Substitutions in a minibinder against PTS sugar transporter subunit IIB from Priestia megaterium

Target sequence: MIRIGLFNGGSMSDLMLLEKMGKYARENGVEAEIRGYAISEIENEVENIDVALLAPQLKFEMSSAQPLCIAKGVSMEVISAIDYRKMDGKKVLDDAIKLANTPTD

Starting binder, 90 residues: SDELSPEEELLFRRLDEWGEVFARLSGISEAAREEFRRLFVRAVEEGDEEAAERMFRVIRENIDVSDEEIERLKRRFKEFVRLWRKLYEQ

Backbone model:
Amino acid sequence: MIRIGLFNGGSMSDLMLLEKMGKYARENGVEAEIRGYAISEIENEVENIDVALLAPQLKFEMSSAQPLCIAKGVSMEVISAIDYRKMDGKKVLDDAIKLANTPTD
Amino acid sequence: SDELSPEEELLFRRLDEWGEVFARLSGISEAAREEFRRLFVRAVEEGDEEAAERMFRVIRENIDVSDEEIERLKRRFKEFVRLWRKLYEQ
């Protein structure tokens, strides 16, 4: 079970992307737990996830968030703006799973 | 690919507009925000017309909107659902 945290601003775009990721996982038997969090929750939530995805509007938070993730062995990436705007739940989920299986730098 | 189609761009802009309604509810009532969120998803993803009707009652009960504004929002919502269906129900 891969635990994925999408750190976001709570927008409707964030909600619908989460829904598309979850729907894809359920329909295709992907063993993933996908939850949305506010960026302010990241220090407390890194212990509960394997992968941290940042919504693209939070890209400037990466420099402060990445050390927290590294310290806890959590892989982190900013979701590409194009994938986000396309609502490509499958691609975002697939990329997160690949990231979970890849060592951090 | 690296590019959004015109319809994908339109959908993203429309979703931001619905985000403004969601933000207004969030500033007033957490319960209304959560109910709107759940109803929006069911209305859009499942085509649930009863969920849409309940969603507009949540808006009317919590936000000071005119009957004209509600009717405008309903037209925009129908257009949004049609666009969503076209893009994601193939």

The site is a largely helical surface of the target. One stretch presents Met12, Ser13, Leu15, Met16, Glu19, Lys20 and Lys23, and another presents Tyr84, Arg85, Lys86 and Met87. The binder meets them with its N-terminal loop and helices 1, 2 and 4. All structures and outcomes here come from computation, not from experiment. Each round is compared with the reference, the best design up to that point.

Round 1 makes E3Q, L15M and F40G in the starting binder. The backbone of Glu3 hydrogen-bonds to target Lys86, Leu15 lies against target Met12, Ser13 and Met16, and Phe40 covers the same two methionines. The variant is predicted to underperform the reference by a wide margin. No reliable complex emerges. Glycine removes a large hydrophobic side chain and tends to destabilize helices, so F40G is a plausible cause, though it is not tested alone.

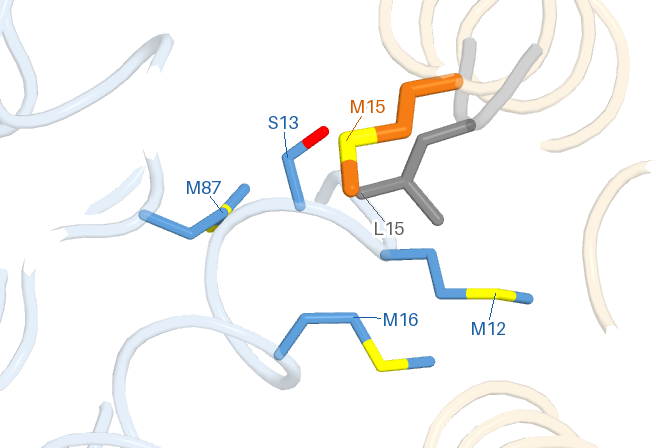
L15M near target Met12, Ser13, Met16 and Met87, with the old side chain in gray, the new one in orange and target residues in blue. These views use one predicted model apiece and draw its polar contacts as dashes; the description keeps to bonds found in a majority of the models.

Round 2 makes E3H, L4V and F12M. In the loop, Glu3 has its backbone bond to target Lys86 and Leu4 touches target Arg85 and Lys86; on helix 1, Phe12 rests on target Tyr84 and Arg85. These substitutions likely favor complex formation. His3 keeps the backbone bond, Val4 adds target Ile82, and the binder's new Met12 adds target Met87. Broader nonpolar contact may explain the gain, which belongs to all three together. This variant becomes the reference.

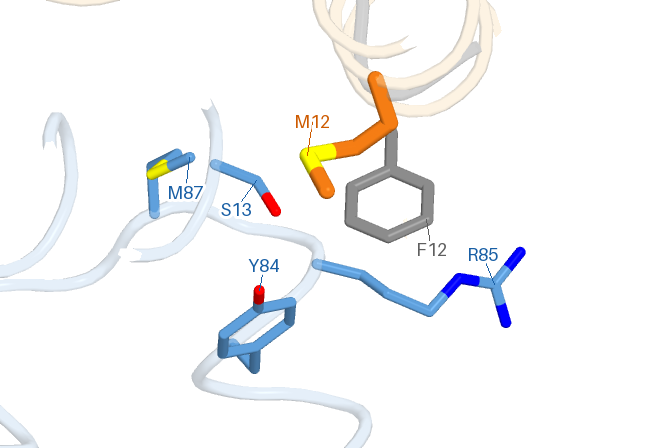
F12M beside target Ser13, Tyr84, Arg85 and Met87.

Round 3 makes D2L, L11W and W84F. Asp2 and Leu11 only graze target Ile82 and Met87 respectively, while Trp84 on helix 4 lies across target Met16 and Lys20. Compared with the reference, the set produces much looser predicted binding. The binder finds no dependable placement. A smaller ring at 84 may cover Met16 less well, or tryptophan at 11 may crowd the interface.

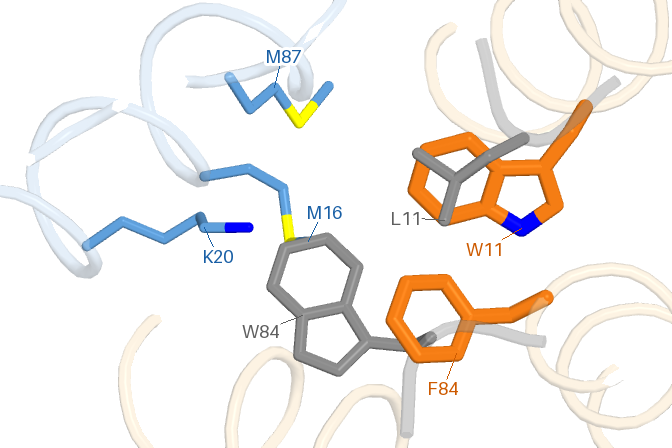
W84F and L11W with target Met16, Lys20 and Met87.

Round 4 makes E8K, M12V and L15M, all on helix 1. Glu8 forms a salt bridge with target Lys86, binder Met12 touches target Tyr84, Arg85 and Met87, and binder Leu15 touches target Met12, Ser13 and Met16. Checked in silico, this looks like a major downgrade. The model cannot place the binder with confidence. Lysine at 8 would face a like charge, and valine at 12 has less reach, so either could contribute.

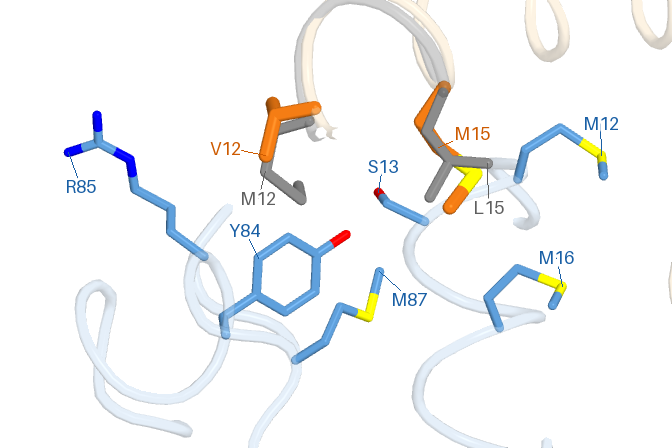
L15M and M12V, laid onto the earlier design's pose, with target Met12, Ser13, Met16, Tyr84, Arg85 and Met87.

Round 5 makes L15I, R37K and E89R. Binder Leu15 contacts target Met12, Ser13 and Met16, Arg37 on helix 2 leans on target Leu15, and Glu89 in the C-terminal loop brushes target Lys23. The variant is predicted to fall far short of the reference. Lys37 keeps its contact, but Ile15 misses target Met16 and Arg89 puts a positive charge near target Lys23. Poorer packing and repulsion are both reasonable explanations.

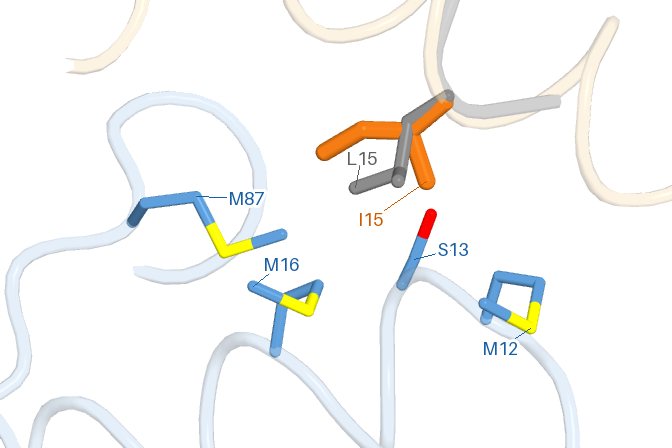
L15I with target Met12, Ser13, Met16 and Met87.

Round 6 makes H3F, E8D and R37K. His3 binds target Lys86 through its backbone, Glu8 pairs with that lysine's charge, and Arg37 touches target Leu15. The substitutions likely disfavor complex formation. All three new residues preserve these contacts, although binder Val4 loses touch with target Lys86. The contacts offer little explanation for the decline.

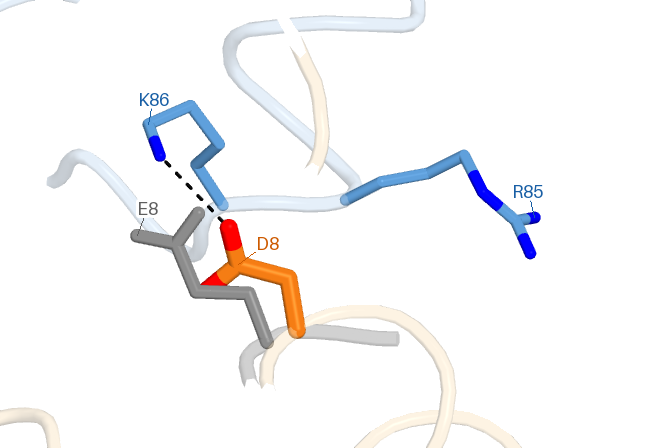
E8D with target Arg85 and Lys86.

Round 7 makes M12F, R37M and E45S. Binder Met12 spans target Tyr84, Arg85 and Met87, and Arg37 touches target Leu15. Glu45 on helix 2 forms a salt bridge with target Lys23 but also sits against the like-charged target Glu19. Relative to the reference, the computed result is much looser binding. Met37 spreads over target Met12, Leu15 and Met16, yet Phe12 retains only target Arg85, and Ser45 has just glancing contacts. Binder Tyr88 also loses its hydrogen bond to the backbone of target Lys86. Added contact on helix 2 may come at the expense of the fit elsewhere.

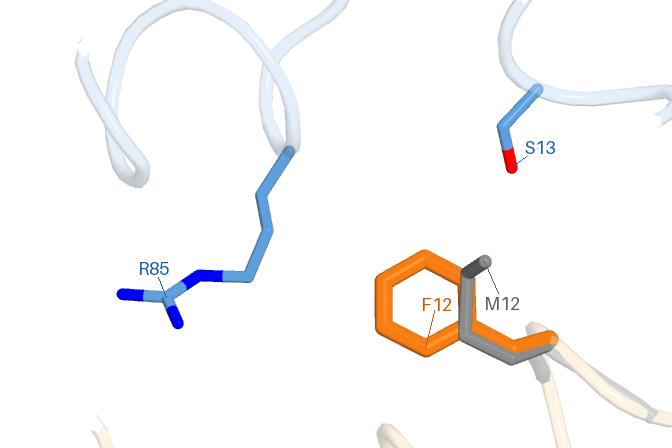
M12F with target Ser13 and Arg85, the old binder laid onto the new pose.

Round 8 makes L15Y, F40L and E89I. Binder Leu15 and Phe40 share target Met12 and Met16, while Glu89 sits at the fringe by target Lys23. In silico, the combination looks like a steep downgrade. Leu40 still reaches both methionines, but Tyr15 and Ile89 make no stable contact. The binder shifts, gaining some contacts while His3, Val4 and Glu8 lose their hold on target Lys86. Tyrosine may be too bulky for the space leucine fills.

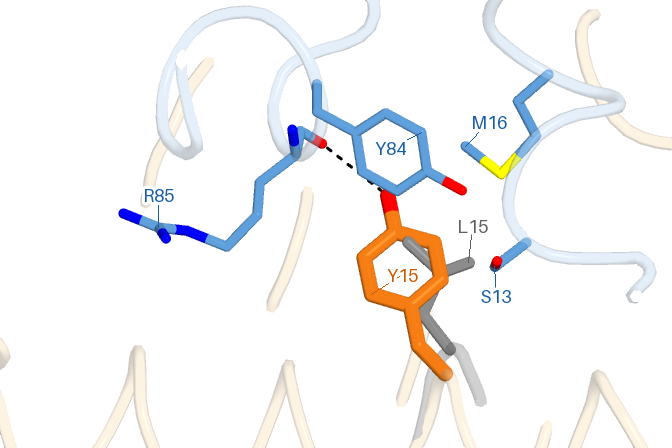
L15Y with target Ser13, Met16, Tyr84 and Arg85, the old binder laid onto the new pose.

Round 9 makes L15M, Y88E and E89D. Binder Leu15 touches target Met12, Ser13 and Met16. Tyr88 on helix 4 lies on target Lys20 and Met87 and hydrogen-bonds to the backbone of target Lys86, and Glu89 skims target Lys23. The variant is expected to bind far less well than the reference. Met15 trades target Ser13 for Met87, Asp89 has no lasting contact, and Glu88 makes only a salt bridge with target Lys23. The binder also loses contacts with target Tyr84 and Arg85. An exposed charge pair probably cannot replace the tyrosine's ring and hydroxyl, though L15M has now appeared in three poor variants.

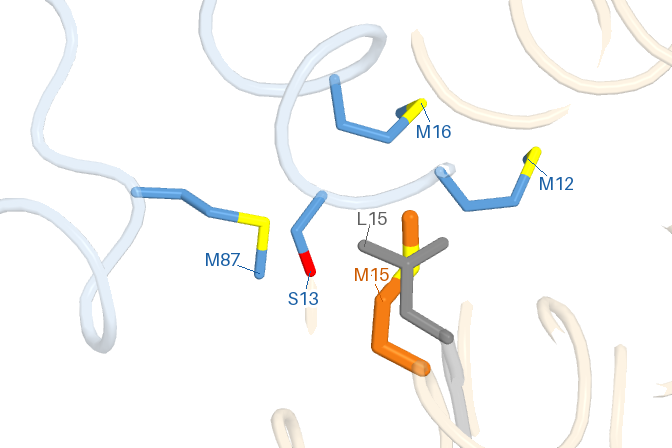
L15M with target Met12, Ser13, Met16 and Met87.

Round 10 makes H3F and V4A. His3 has its backbone bond to target Lys86, and Val4 nestles among target Ile82, Arg85 and Lys86. The pair likely disfavors complex formation strongly. Phe3 keeps the bond, but Ala4 reaches only Arg85. H3F was also part of the milder decline in round 6, which suggests, without proving, that the smaller side chain at 4 adds to the cost.

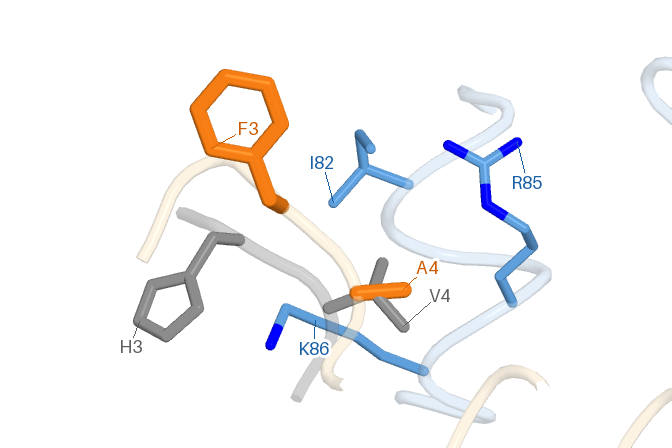
V4A and H3F with target Ile82, Arg85 and Lys86.

Round 11 makes E8Q, L11V and W18F on helix 1. Glu8 has its salt bridge with target Lys86, while Leu11 and Trp18 lightly touch target Met87 and Met12 respectively. Against the reference, these produce much looser modelled binding. Gln8 stays beside the lysine without the charge pair, Val11 loses contact, and Phe18 remains marginal. Binder Glu45 gains contacts, but binder Leu15 leaves target Met16, and Val4 and Tyr88 lose their links to target Lys86. The damage seems spread across the interface.

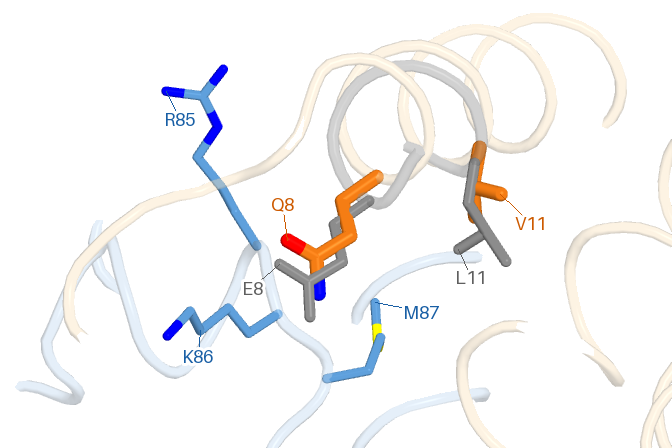
E8Q and L11V with target Arg85, Lys86 and Met87.

Round 12 makes E9W, F40M and V41R. Glu9 forms a salt bridge with target Arg85, Phe40 covers target Met12 and Met16, and Val41 abuts target Glu19. Checked computationally, the set looks like a large step down. No trustworthy arrangement is found. Losing a charge pair and an aromatic ring while adding bulk at 41 could disrupt both helices' fit.

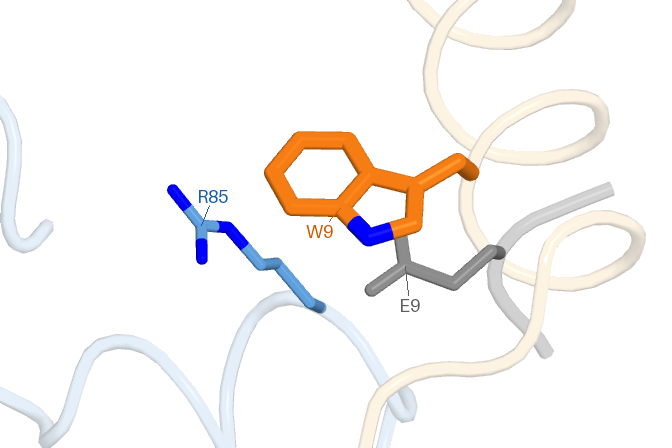
E9W with target Arg85.

Round 13 makes M12F, W18F and F22Q on helix 1. Binder Met12 touches target Tyr84, Arg85 and Met87, Trp18 grazes target Met12, and Phe22 lies on target Met12 and Leu15. The variant is predicted to outbind the reference. Phe12 contacts target Ser13, Arg85 and Met87, and Phe18 settles onto target Met12. Gln22 still touches that methionine and hydrogen-bonds to the backbone of target Gly10, as binder Arg33 and Arg37 now do too. This polar cluster may drive the gain. M12F and W18F each appeared in a poor variant earlier, so context seems to matter. All three carry forward in the new reference.

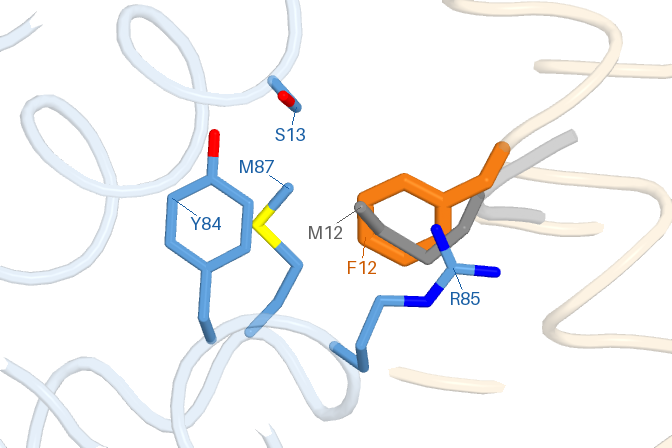
M12F with target Ser13, Tyr84, Arg85 and Met87.

Round 14 makes E8H and E45S. Glu8 and Glu45 form salt bridges with target Lys86 and Lys23 respectively. Together the substitutions likely favor complex formation. His8 still lies along the lysine, Ser45 hydrogen-bonds to target Glu19, and binder Leu11 closes onto target Met87. Neither salt bridge appears essential, and a neutral donor may suit Glu19 better than a nearby acid. Since Ser45 made no such bond in round 7, any benefit probably depends on its surroundings. This variant becomes the reference.

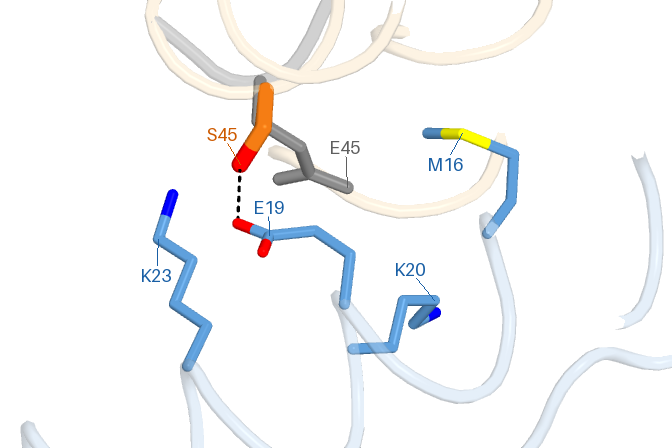
E45S with target Met16, Glu19, Lys20 and Lys23.

Round 15 makes D2Q, V4K and F36L. Asp2 brushes target Ile82 and Lys86, Val4 rests on target Arg85, and Phe36 on helix 2 touches target Met12. Compared with the reference, the predicted binding is far looser. Gln2 and Leu36 make no consistent contact, and Lys4 hardly reaches Arg85. Binder Tyr88 gains hydrogen bonds, but His8, Glu9 and Leu11 lose contacts. A lysine may be repelled by this basic patch, and leucine at 36 may leave the methionine less covered.

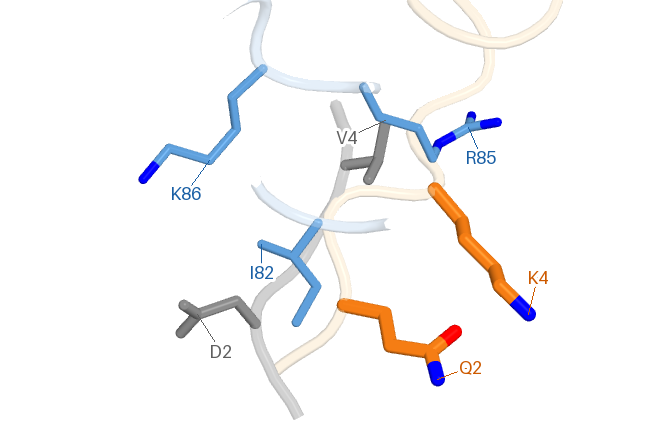
V4K and D2Q with target Ile82, Arg85 and Lys86.

Round 16 makes Q22E, R37H and S45D. Gln22 and Arg37 hydrogen-bond to the backbone of target Gly10, and Ser45 to target Glu19. In silico, this looks like a severe downgrade. Glu22 and His37 keep their packing contacts, but all the bonds to Gly10 vanish, including that from binder Arg33. Asp45 pairs with target Lys23 while crowding the negative Glu19. Glutamate cannot ordinarily donate a hydrogen bond and histidine is shorter than arginine, which may explain the cluster's collapse.

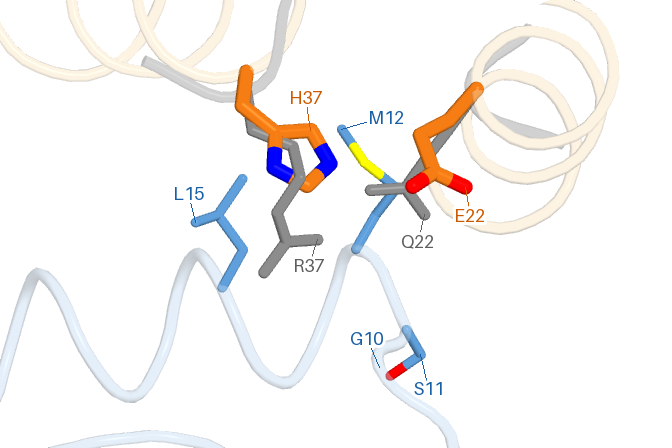
R37H and Q22E with target Gly10, Ser11, Met12 and Leu15.

Round 17 makes F12Y and Q22L. Phe12 contacts target Ser13, Tyr84, Arg85 and Met87, and Gln22 bonds to target Gly10 while touching target Met12. The variant is predicted to underperform the reference. Tyr12 loses Met87. Leu22 keeps the contact with Met12 but cannot make the hydrogen bond, and binder Arg33 loses its own. As in round 16, the glutamine appears to support the cluster.

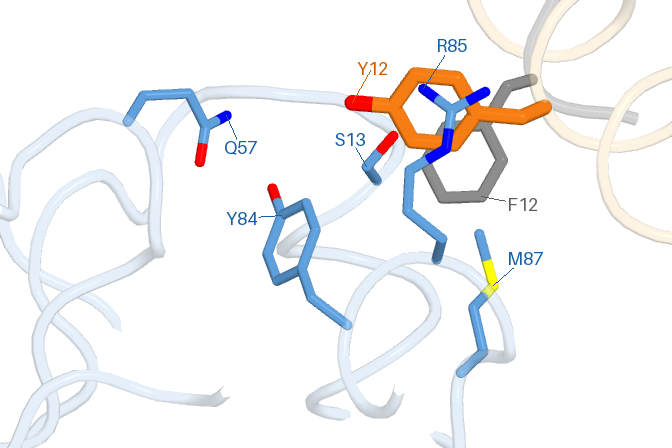
F12Y with target Ser13, Gln57, Tyr84, Arg85 and Met87.

The best design is the one from round 14, with a confidently modelled interface and far better predicted binding than the start. It carries E3H, L4V, E8H, W18F, F22Q and E45S, with position 12 back at phenylalanine.

Final binder: SDHVSPEHELLFRRLDEFGEVQARLSGISEAAREEFRRLFVRAVSEGDEEAAERMFRVIRENIDVSDEEIERLKRRFKEFVRLWRKLYEQ

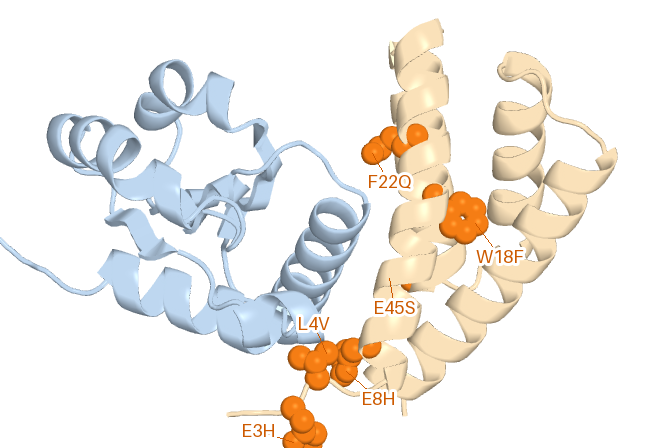
The final complex, with the target in pale blue, the binder in pale orange and side chains that differ from the start as orange spheres.

The predictions favor a hydrophobic core around target Met12 and Met16, supplied by binder Leu15, Phe18, Phe36, Phe40, Val44 and Trp84. Every variant that replaced binder Leu15 or Phe40 fared much worse, though always alongside other changes. At the edge of this core, they favor hydrogen-bond donors: binder Gln22, Arg33 and Arg37 for the backbone of target Gly10, and a small neutral Ser45 for target Glu19.

Along target Tyr84 to Met87, the favored binder offers nonpolar Val4, Leu11 and Phe12, an acidic Glu9 for target Arg85, and His8 and Tyr88 for target Lys86, with the tyrosine bonding to its backbone. The predictions argue against shrinking the core's aromatic residues to non-aromatic ones, removing the donors near target Gly10, placing positive charges by target Lys23, Arg85 or Lys86, or giving up packing and hydrogen bonds for an exposed salt bridge.